# Tuning a minibinder against a DUF4440 protein

The starting design is a helical minibinder of 67 residues that finds no well-defined resting place on its target, a DUF4440 domain-containing protein from Rhodobacterales. Nothing here was made or assayed, so every structure and outcome is a prediction.

Target sequence: MKQVLASLLMLSLPQLSFAQGHTMTPDQQAALDLISGMTAAFQTGDIDTVMNSYENKAAVAFEPGAPTTTTEEQIALFTAWSASKPSFSYPNGHEVITVGDLSLHIAPWVMQAKTPDGELVEQSGLSVAVLRRQQDGSWRMVIDNPHGGRLLAE

Starting binder: MSREERAYRAILRFLERQVERYARTPEGRRKLRRLFLLFRPGVEDYLGPYDPKLVADFEEALREVLR

Modelled complex:
Amino acid sequence: MKQVLASLLMLSLPQLSFAQGHTMTPDQQAALDLISGMTAAFQTGDIDTVMNSYENKAAVAFEPGAPTTTTEEQIALFTAWSASKPSFSYPNGHEVITVGDLSLHIAPWVMQAKTPDGELVEQSGLSVAVLRRQQDGSWRMVIDNPHGGRLLAE
Amino acid sequence: MSREERAYRAILRFLERQVERYARTPEGRRKLRRLFLLFRPGVEDYLGPYDPKLVADFEEALREVLR
Repeated sequence: MKQVLASLLMLSLPQLSFAQGHTMTPDQQAALDLISGMTAAFQTGDIDTVMNSYENKAAVAFEPGAPTTTTEEQIALFTAWSASKPSFSYPNGHEVITVGDLSLHIAPWVMQAKTPDGELVEQSGLSVAVLRRQQDGSWRMVIDNPHGGRLLAE
Repeated sequence: MSREERAYRAILRFLERQVERYARTPEGRRKLRRLFLLFRPGVEDYLGPYDPKLVADFEEALREVLR
């Protein structure tokens, strides 16, 4: 009787069934959370949090085909860019592929910002990022390429 | 070289590469104007407290690039 009542209560919670259909693995979710946390930090000018999302000497491609591994250049470019208060959206969602200690994040992005004159600037691209699991179990980016679609421009 | 000066040189070098990429066409020059204006607040906020002369040099470069 007690076991039957407990089973019926579990069956009345359809959220668990629905969540299984859309649930990432814990590793996939942790990698996505790092990307989302970095994006939120960048939008608010929290450059310390942005830089903590990367391994030391990570490659960041601010310019198509010319990534930099220089921490001082990365800080300077993130700082200058974040001052325009960019807003990112991901209209087609995120894909995360995890194998062992590596994750690949793929997401089309749209960025909007206003110039000081009030002109709206819109940019878009394809984020392709590689993350590595750290010794403490957290994730950090090793490669950040927001220009992943550049070779598709024929 | 100070940390601030290294940051300025990185921003300037990045913007110089954008000039090389886009300055040949009227459409490219319109993109450059918007790009420089987008970076202007970051240059002023990041460098202005430390070296106002470097901010002035950026503004002069902006005028020269877009003439």

Each variant is built on, and compared with, the best design so far, called the incumbent. Mutations are always in the binder.

## 1. Y46->D

Q: What does Y46->D, an aromatic ring exchanged for an acid in helix 2, do?

A: It underperforms in silico. Neither design docks convincingly, so there are no contacts to explain the difference. The starting design remains the incumbent.

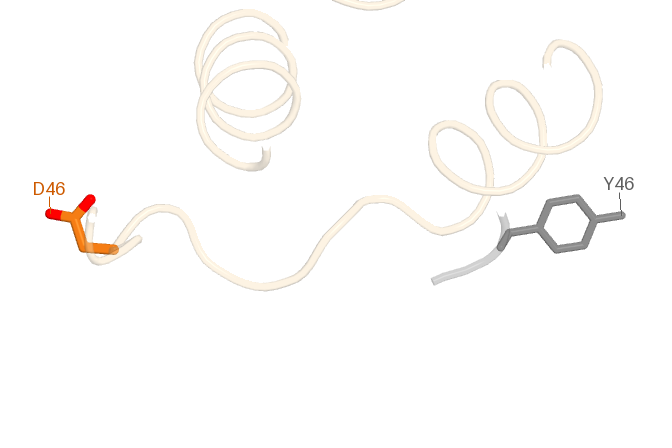
Y46->D with the designs superimposed and no target residue near enough to draw; close-ups show old side chains in gray, new ones in orange and target residues in blue. Only one of the repeated predictions is pictured each time, with dashes for its possible hydrogen bonds; some don't hold up in repeat predictions, and the text doesn't count them.

## 2. R17->E

Q: How does the charge reversal R17->E in helix 1 fare?

A: It is predicted to be neutral and is not kept. The binder's placement is uncertain with either charge, so this says little about what the position would need in a settled complex.

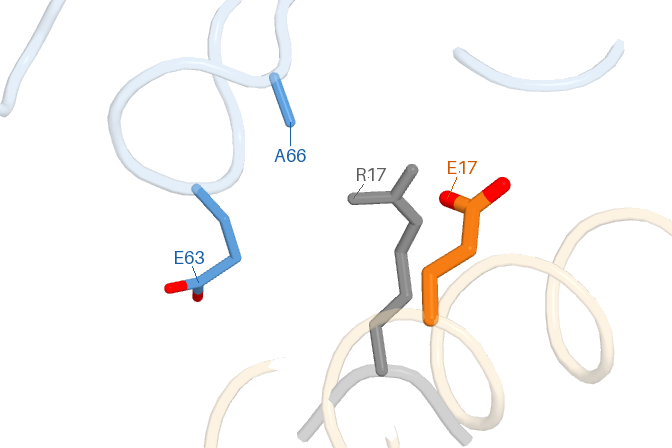
R17->E, with target E63 and A66.

## 3. R6->I

Q: What follows from R6->I, near the start of helix 1?

A: The variant is predicted to bind better and becomes the incumbent. A credible pose appears, with I6 resting against target E72. Isoleucine cannot pair with that acid's charge, but it may offer a compact nonpolar surface to the carbon portion of the side chain.

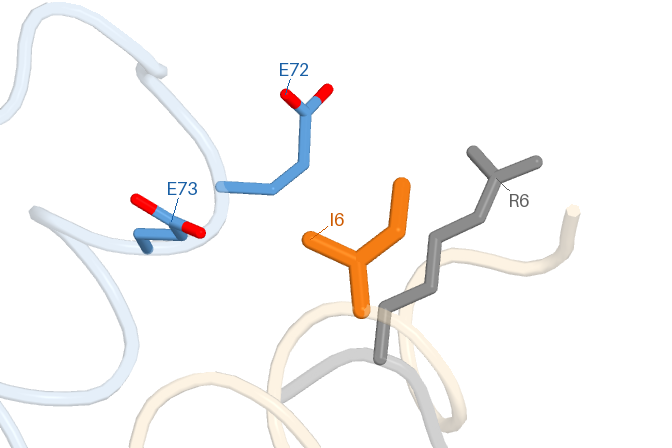
R6->I, with target E72 and E73.

## 4. Y46->W

Q: What is the effect of a larger ring in helix 2, through Y46->W?

A: The mutation is predicted to be deleterious and is dropped. In the incumbent, Y46 lies against A76 and T79 on a target helix; with tryptophan, the pose becomes unreliable. Aromatic character alone is evidently insufficient, and tyrosine's particular size or shape may matter.

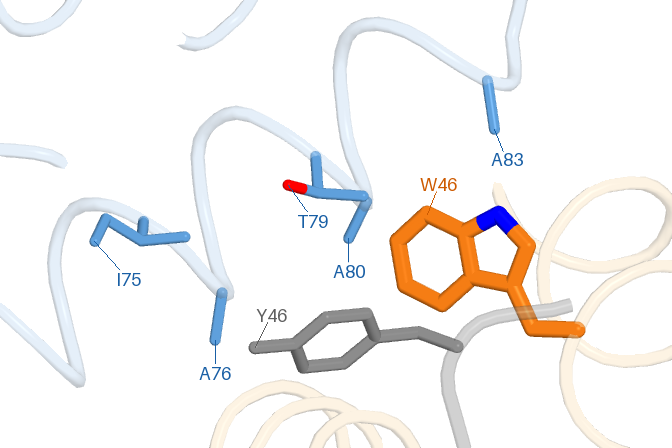
Y46->W, with target I75, A76, T79, A80 and A83.

## 5. L35->I

Q: How does the isomer swap L35->I in helix 2 compare?

A: It outperforms the incumbent in silico and replaces it. Both side chains touch target W81, whose broad ring suits a hydrocarbon partner. Isoleucine branches closer to the backbone and may fit more snugly, though the unchanged contact does not establish this.

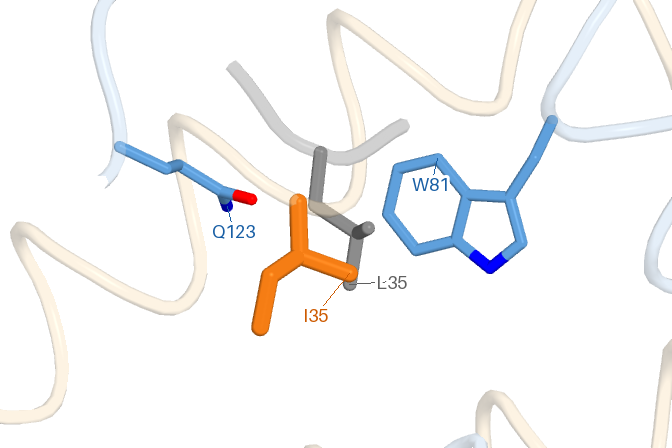
L35->I, with target W81 and Q123.

## 6. Y46->D

Q: What does Y46->D do in a binder carrying I6 and I35?

A: It is predicted to destabilize the complex and is set aside. Tyrosine's contacts with target A76 and T79 give way to an uncertain pose. A short, charged aspartate is probably a poor substitute for the ring, whether against the target or within the binder.

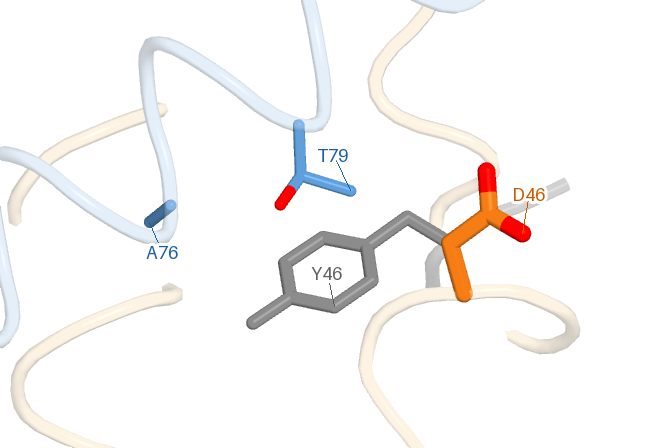
Y46->D, with target A76 and T79.

## 7. Q18->L

Q: What happens when Q18->L turns a polar side chain in helix 1 nonpolar?

A: The result is a predicted gain, and L18 joins the incumbent. Q18 forms a hydrogen bond to target E63, whereas leucine has no lasting target partner.

The binder also shifts. Its R3 gains a salt bridge to target D48, and its A7 settles against target A76 and T79. Meanwhile, binder I6, A10 and R21 lose their packing against target E72, E73 and P64, respectively. The benefit plausibly comes from this new seating, which would make one hydrogen bond worth giving up.

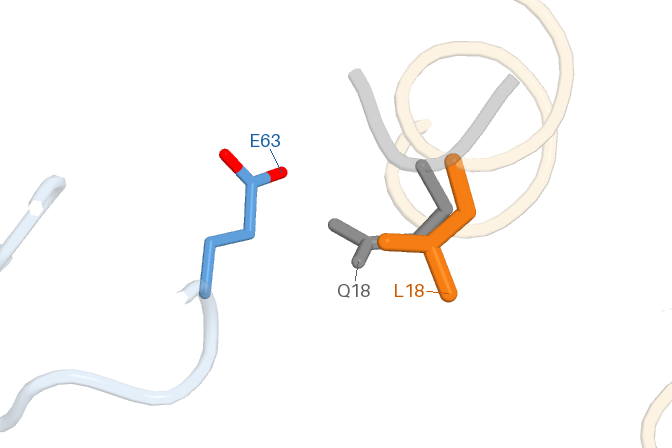
Q18->L, with target E63.

## 8. R21->Q

Q: How does R21->Q, which removes a charge from helix 1, perform?

A: The variant is predicted to bind far worse and is discarded. R21 forms a salt bridge with E63 in a target loop, and with glutamine no dependable pose remains. Glutamine can form hydrogen bonds, but this acid seems to call for arginine's positive charge and reach.

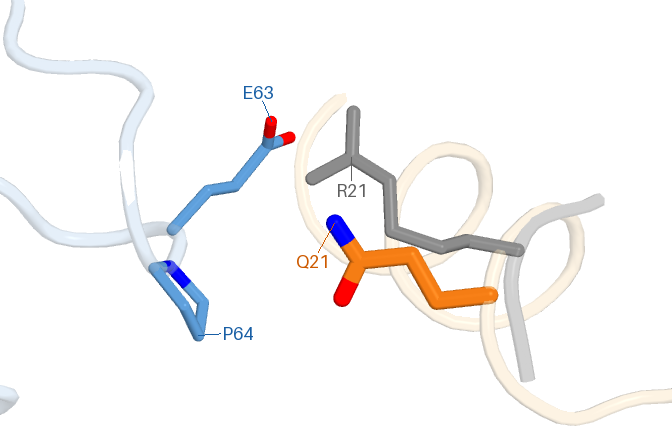
R21->Q with the designs superimposed, showing target E63 and P64.

## 9. L12->A

Q: What comes of shortening a helix 1 side chain with L12->A?

A: A large predicted loss follows, so L12 stays. Neither residue keeps contact with the target, yet two salt bridges vanish elsewhere: binder R3 to target D48, and binder R34 to target E119. Leucine may support the binder's fold and so hold these distant arginines in position.

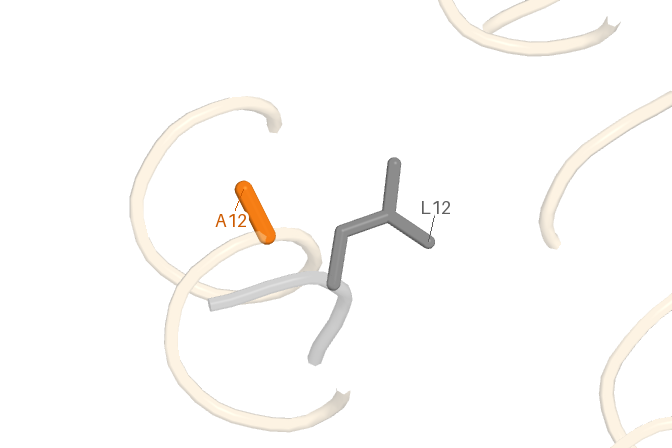
L12->A with the designs superimposed and no target residue near enough to draw.

## 10. Y46->D

Q: What does Y46->D do now that L18 is present?

A: It underperforms severely in silico, and the incumbent stands. Y46 has no persistent target contact in this pose, yet aspartate leaves the binder without a clear placement. Interface contacts cannot explain that. A role for tyrosine in the binder's own structure would fit all the results at this position.

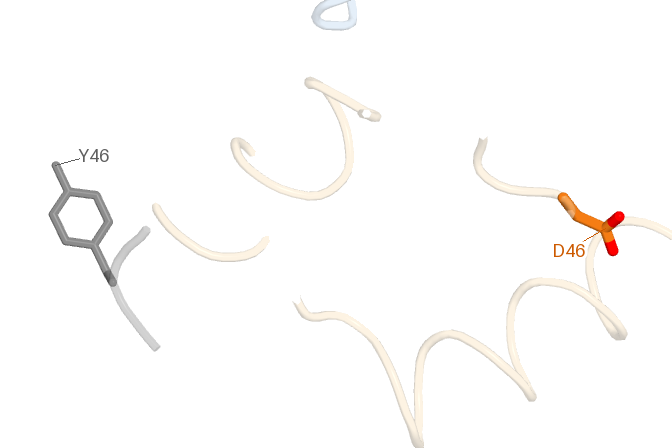
Y46->D with the designs superimposed and no target residue close enough to appear.

## 11. F39->M

Q: How does F39->M, a ring traded for a flexible chain in helix 2, turn out?

A: It is predicted to be strongly deleterious and is not adopted. F39 sits against target A80 and W81, while the methionine variant fails to settle. Both residues are hydrophobic, so the patch probably favors the rigid, flat surface of phenylalanine.

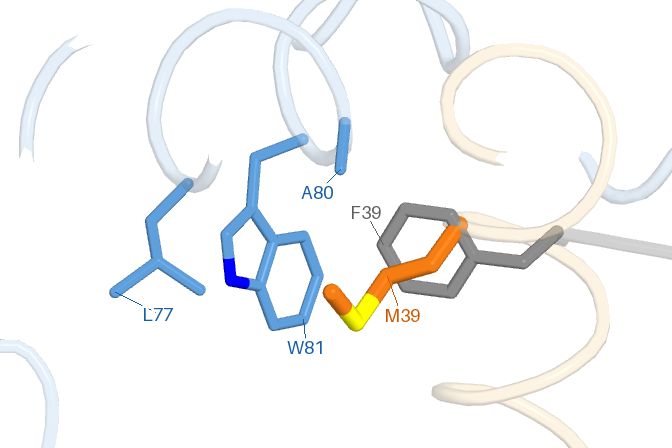
F39->M, with target L77, A80 and W81.

## 12. R34->P

Q: What is the consequence of R34->P in helix 2?

A: The variant is predicted to bind worse, so R34 is retained. Arginine lies along E119 on a target strand and forms a salt bridge with it; proline touches target V121 instead. Also lost are the bridge from binder R3 to target D48 and the packing of binder R17 and L37 against target E63 and T115, respectively. Proline lacks a backbone NH and may distort the helix, which could explain the wider disruption.

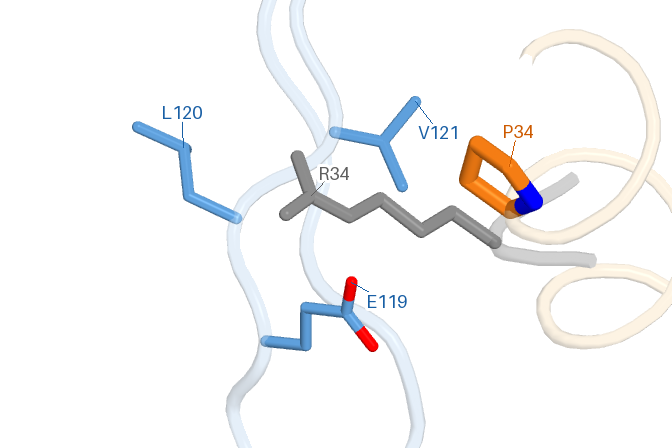
R34->P, with target E119, L120 and V121.

## 13. A7->Y

Q: What does the added bulk of A7->Y do in helix 1?

A: It is predicted to destabilize the complex greatly and is rejected. A7 nestles against target A76, T79 and A80, but with tyrosine the docking becomes doubtful. The two helices likely approach too closely here to admit a ring.

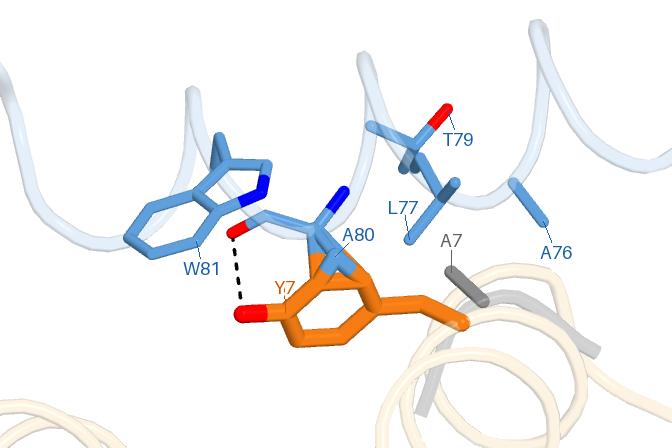
A7->Y, with target A76, L77, T79, A80 and W81.

## 14. F14->G

Q: How does the binder respond to F14->G in the middle of helix 1?

A: The variant heavily underperforms in silico, and F14 stays. Its ring spans target F62, E63, L77 and W81, linking a loop and a helix across a mostly hydrophobic patch. With glycine, no trustworthy pose is found. Both the missing ring and glycine's tendency to loosen helices may contribute.

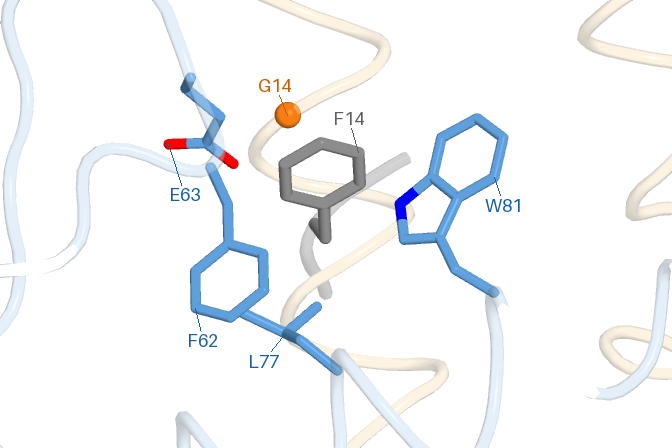
F14->G, with target F62, E63, L77 and W81.

## 15. R3->Y

Q: What results from R3->Y at the beginning of helix 1?

A: The predicted loss is large, leaving the incumbent in place. R3 pairs with target D48 and leans on target T79, whereas the tyrosine variant has no settled position. A ring can supply packing but no positive charge, which suggests that the salt bridge anchors this end.

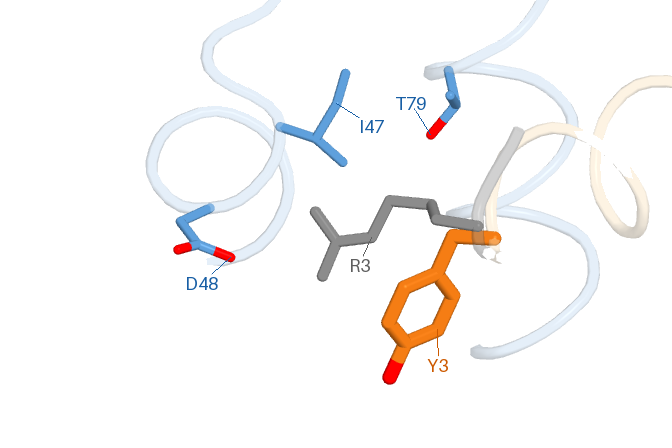
R3->Y, with target I47, D48 and T79.

## 16. D45->E

Q: What does D45->E, which lengthens an acid in helix 2 by one carbon, do?

A: It is predicted to be beneficial and is kept. Neither acid engages the target consistently, so the contacts offer no explanation. Glutamate generally suits helices better than aspartate and may steady the binder.

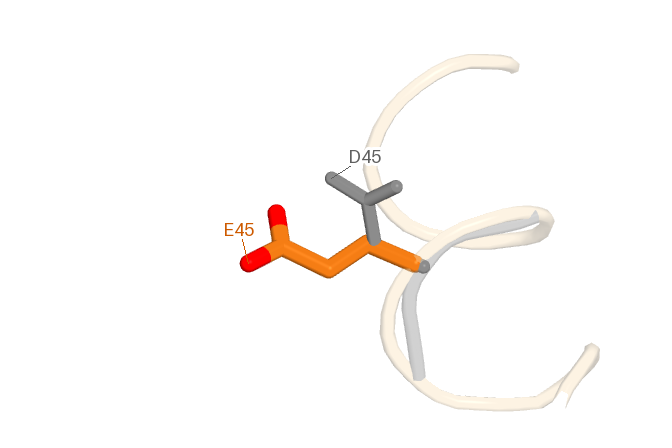
D45->E, with no target residue near enough to draw.

## What the target wants

The best design carries R6->I + Q18->L + L35->I + D45->E. It has a confidently modelled interface and is predicted to bind far better than the start.

Final binder: MSREEIAYRAILRFLERLVERYARTPEGRRKLRRIFLLFRPGVEEYLGPYDPKLVADFEEALREVLR

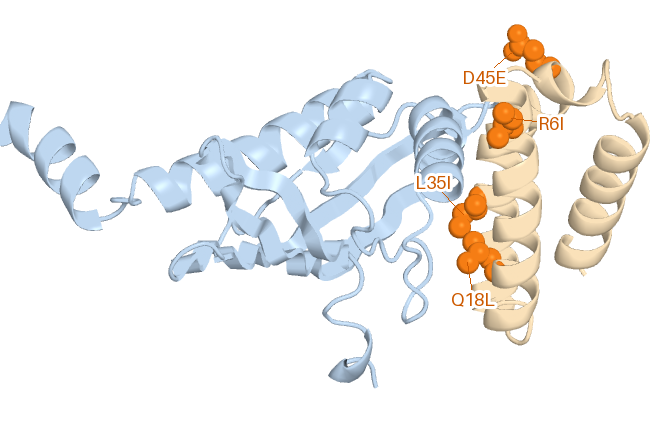
The final complex, with the target in pale blue, the binder in pale orange and side chains that differ from the start as orange spheres.

The predictions favor a hydrophobic center around target W81. Binder F14 and F39 both meet it and appear to need their rings, while I11 adds nonpolar contact with target A80 and W81. Binder position 7 favors a small side chain, alanine, against the target helix.

Around this center, the models favor arginines facing the target's acids: R3 with D48, R17 with E63 and E73, R21 with E63, and R34 with E119. R21 also forms a hydrogen bond to the backbone of target P64. The evidence for R17 is only structural, since its charge reversal was neutral before any pose had emerged.

Helix 2 extends the nonpolar surface, with L37 on target T115, P41 on target P116, and L38 among target S84, A113, K114, T115 and V121. These positions, like I11, are not varied here.

The predictions argue against bulk at binder position 7, losing the rings at 14 or 39, removing the charges at 3 or 21, and proline at 34. They also favor keeping L12 and Y46. None of the four retained mutations is among the final interface's main contacts, so residues that may shape and seat the binder deserve as much care as those touching the target.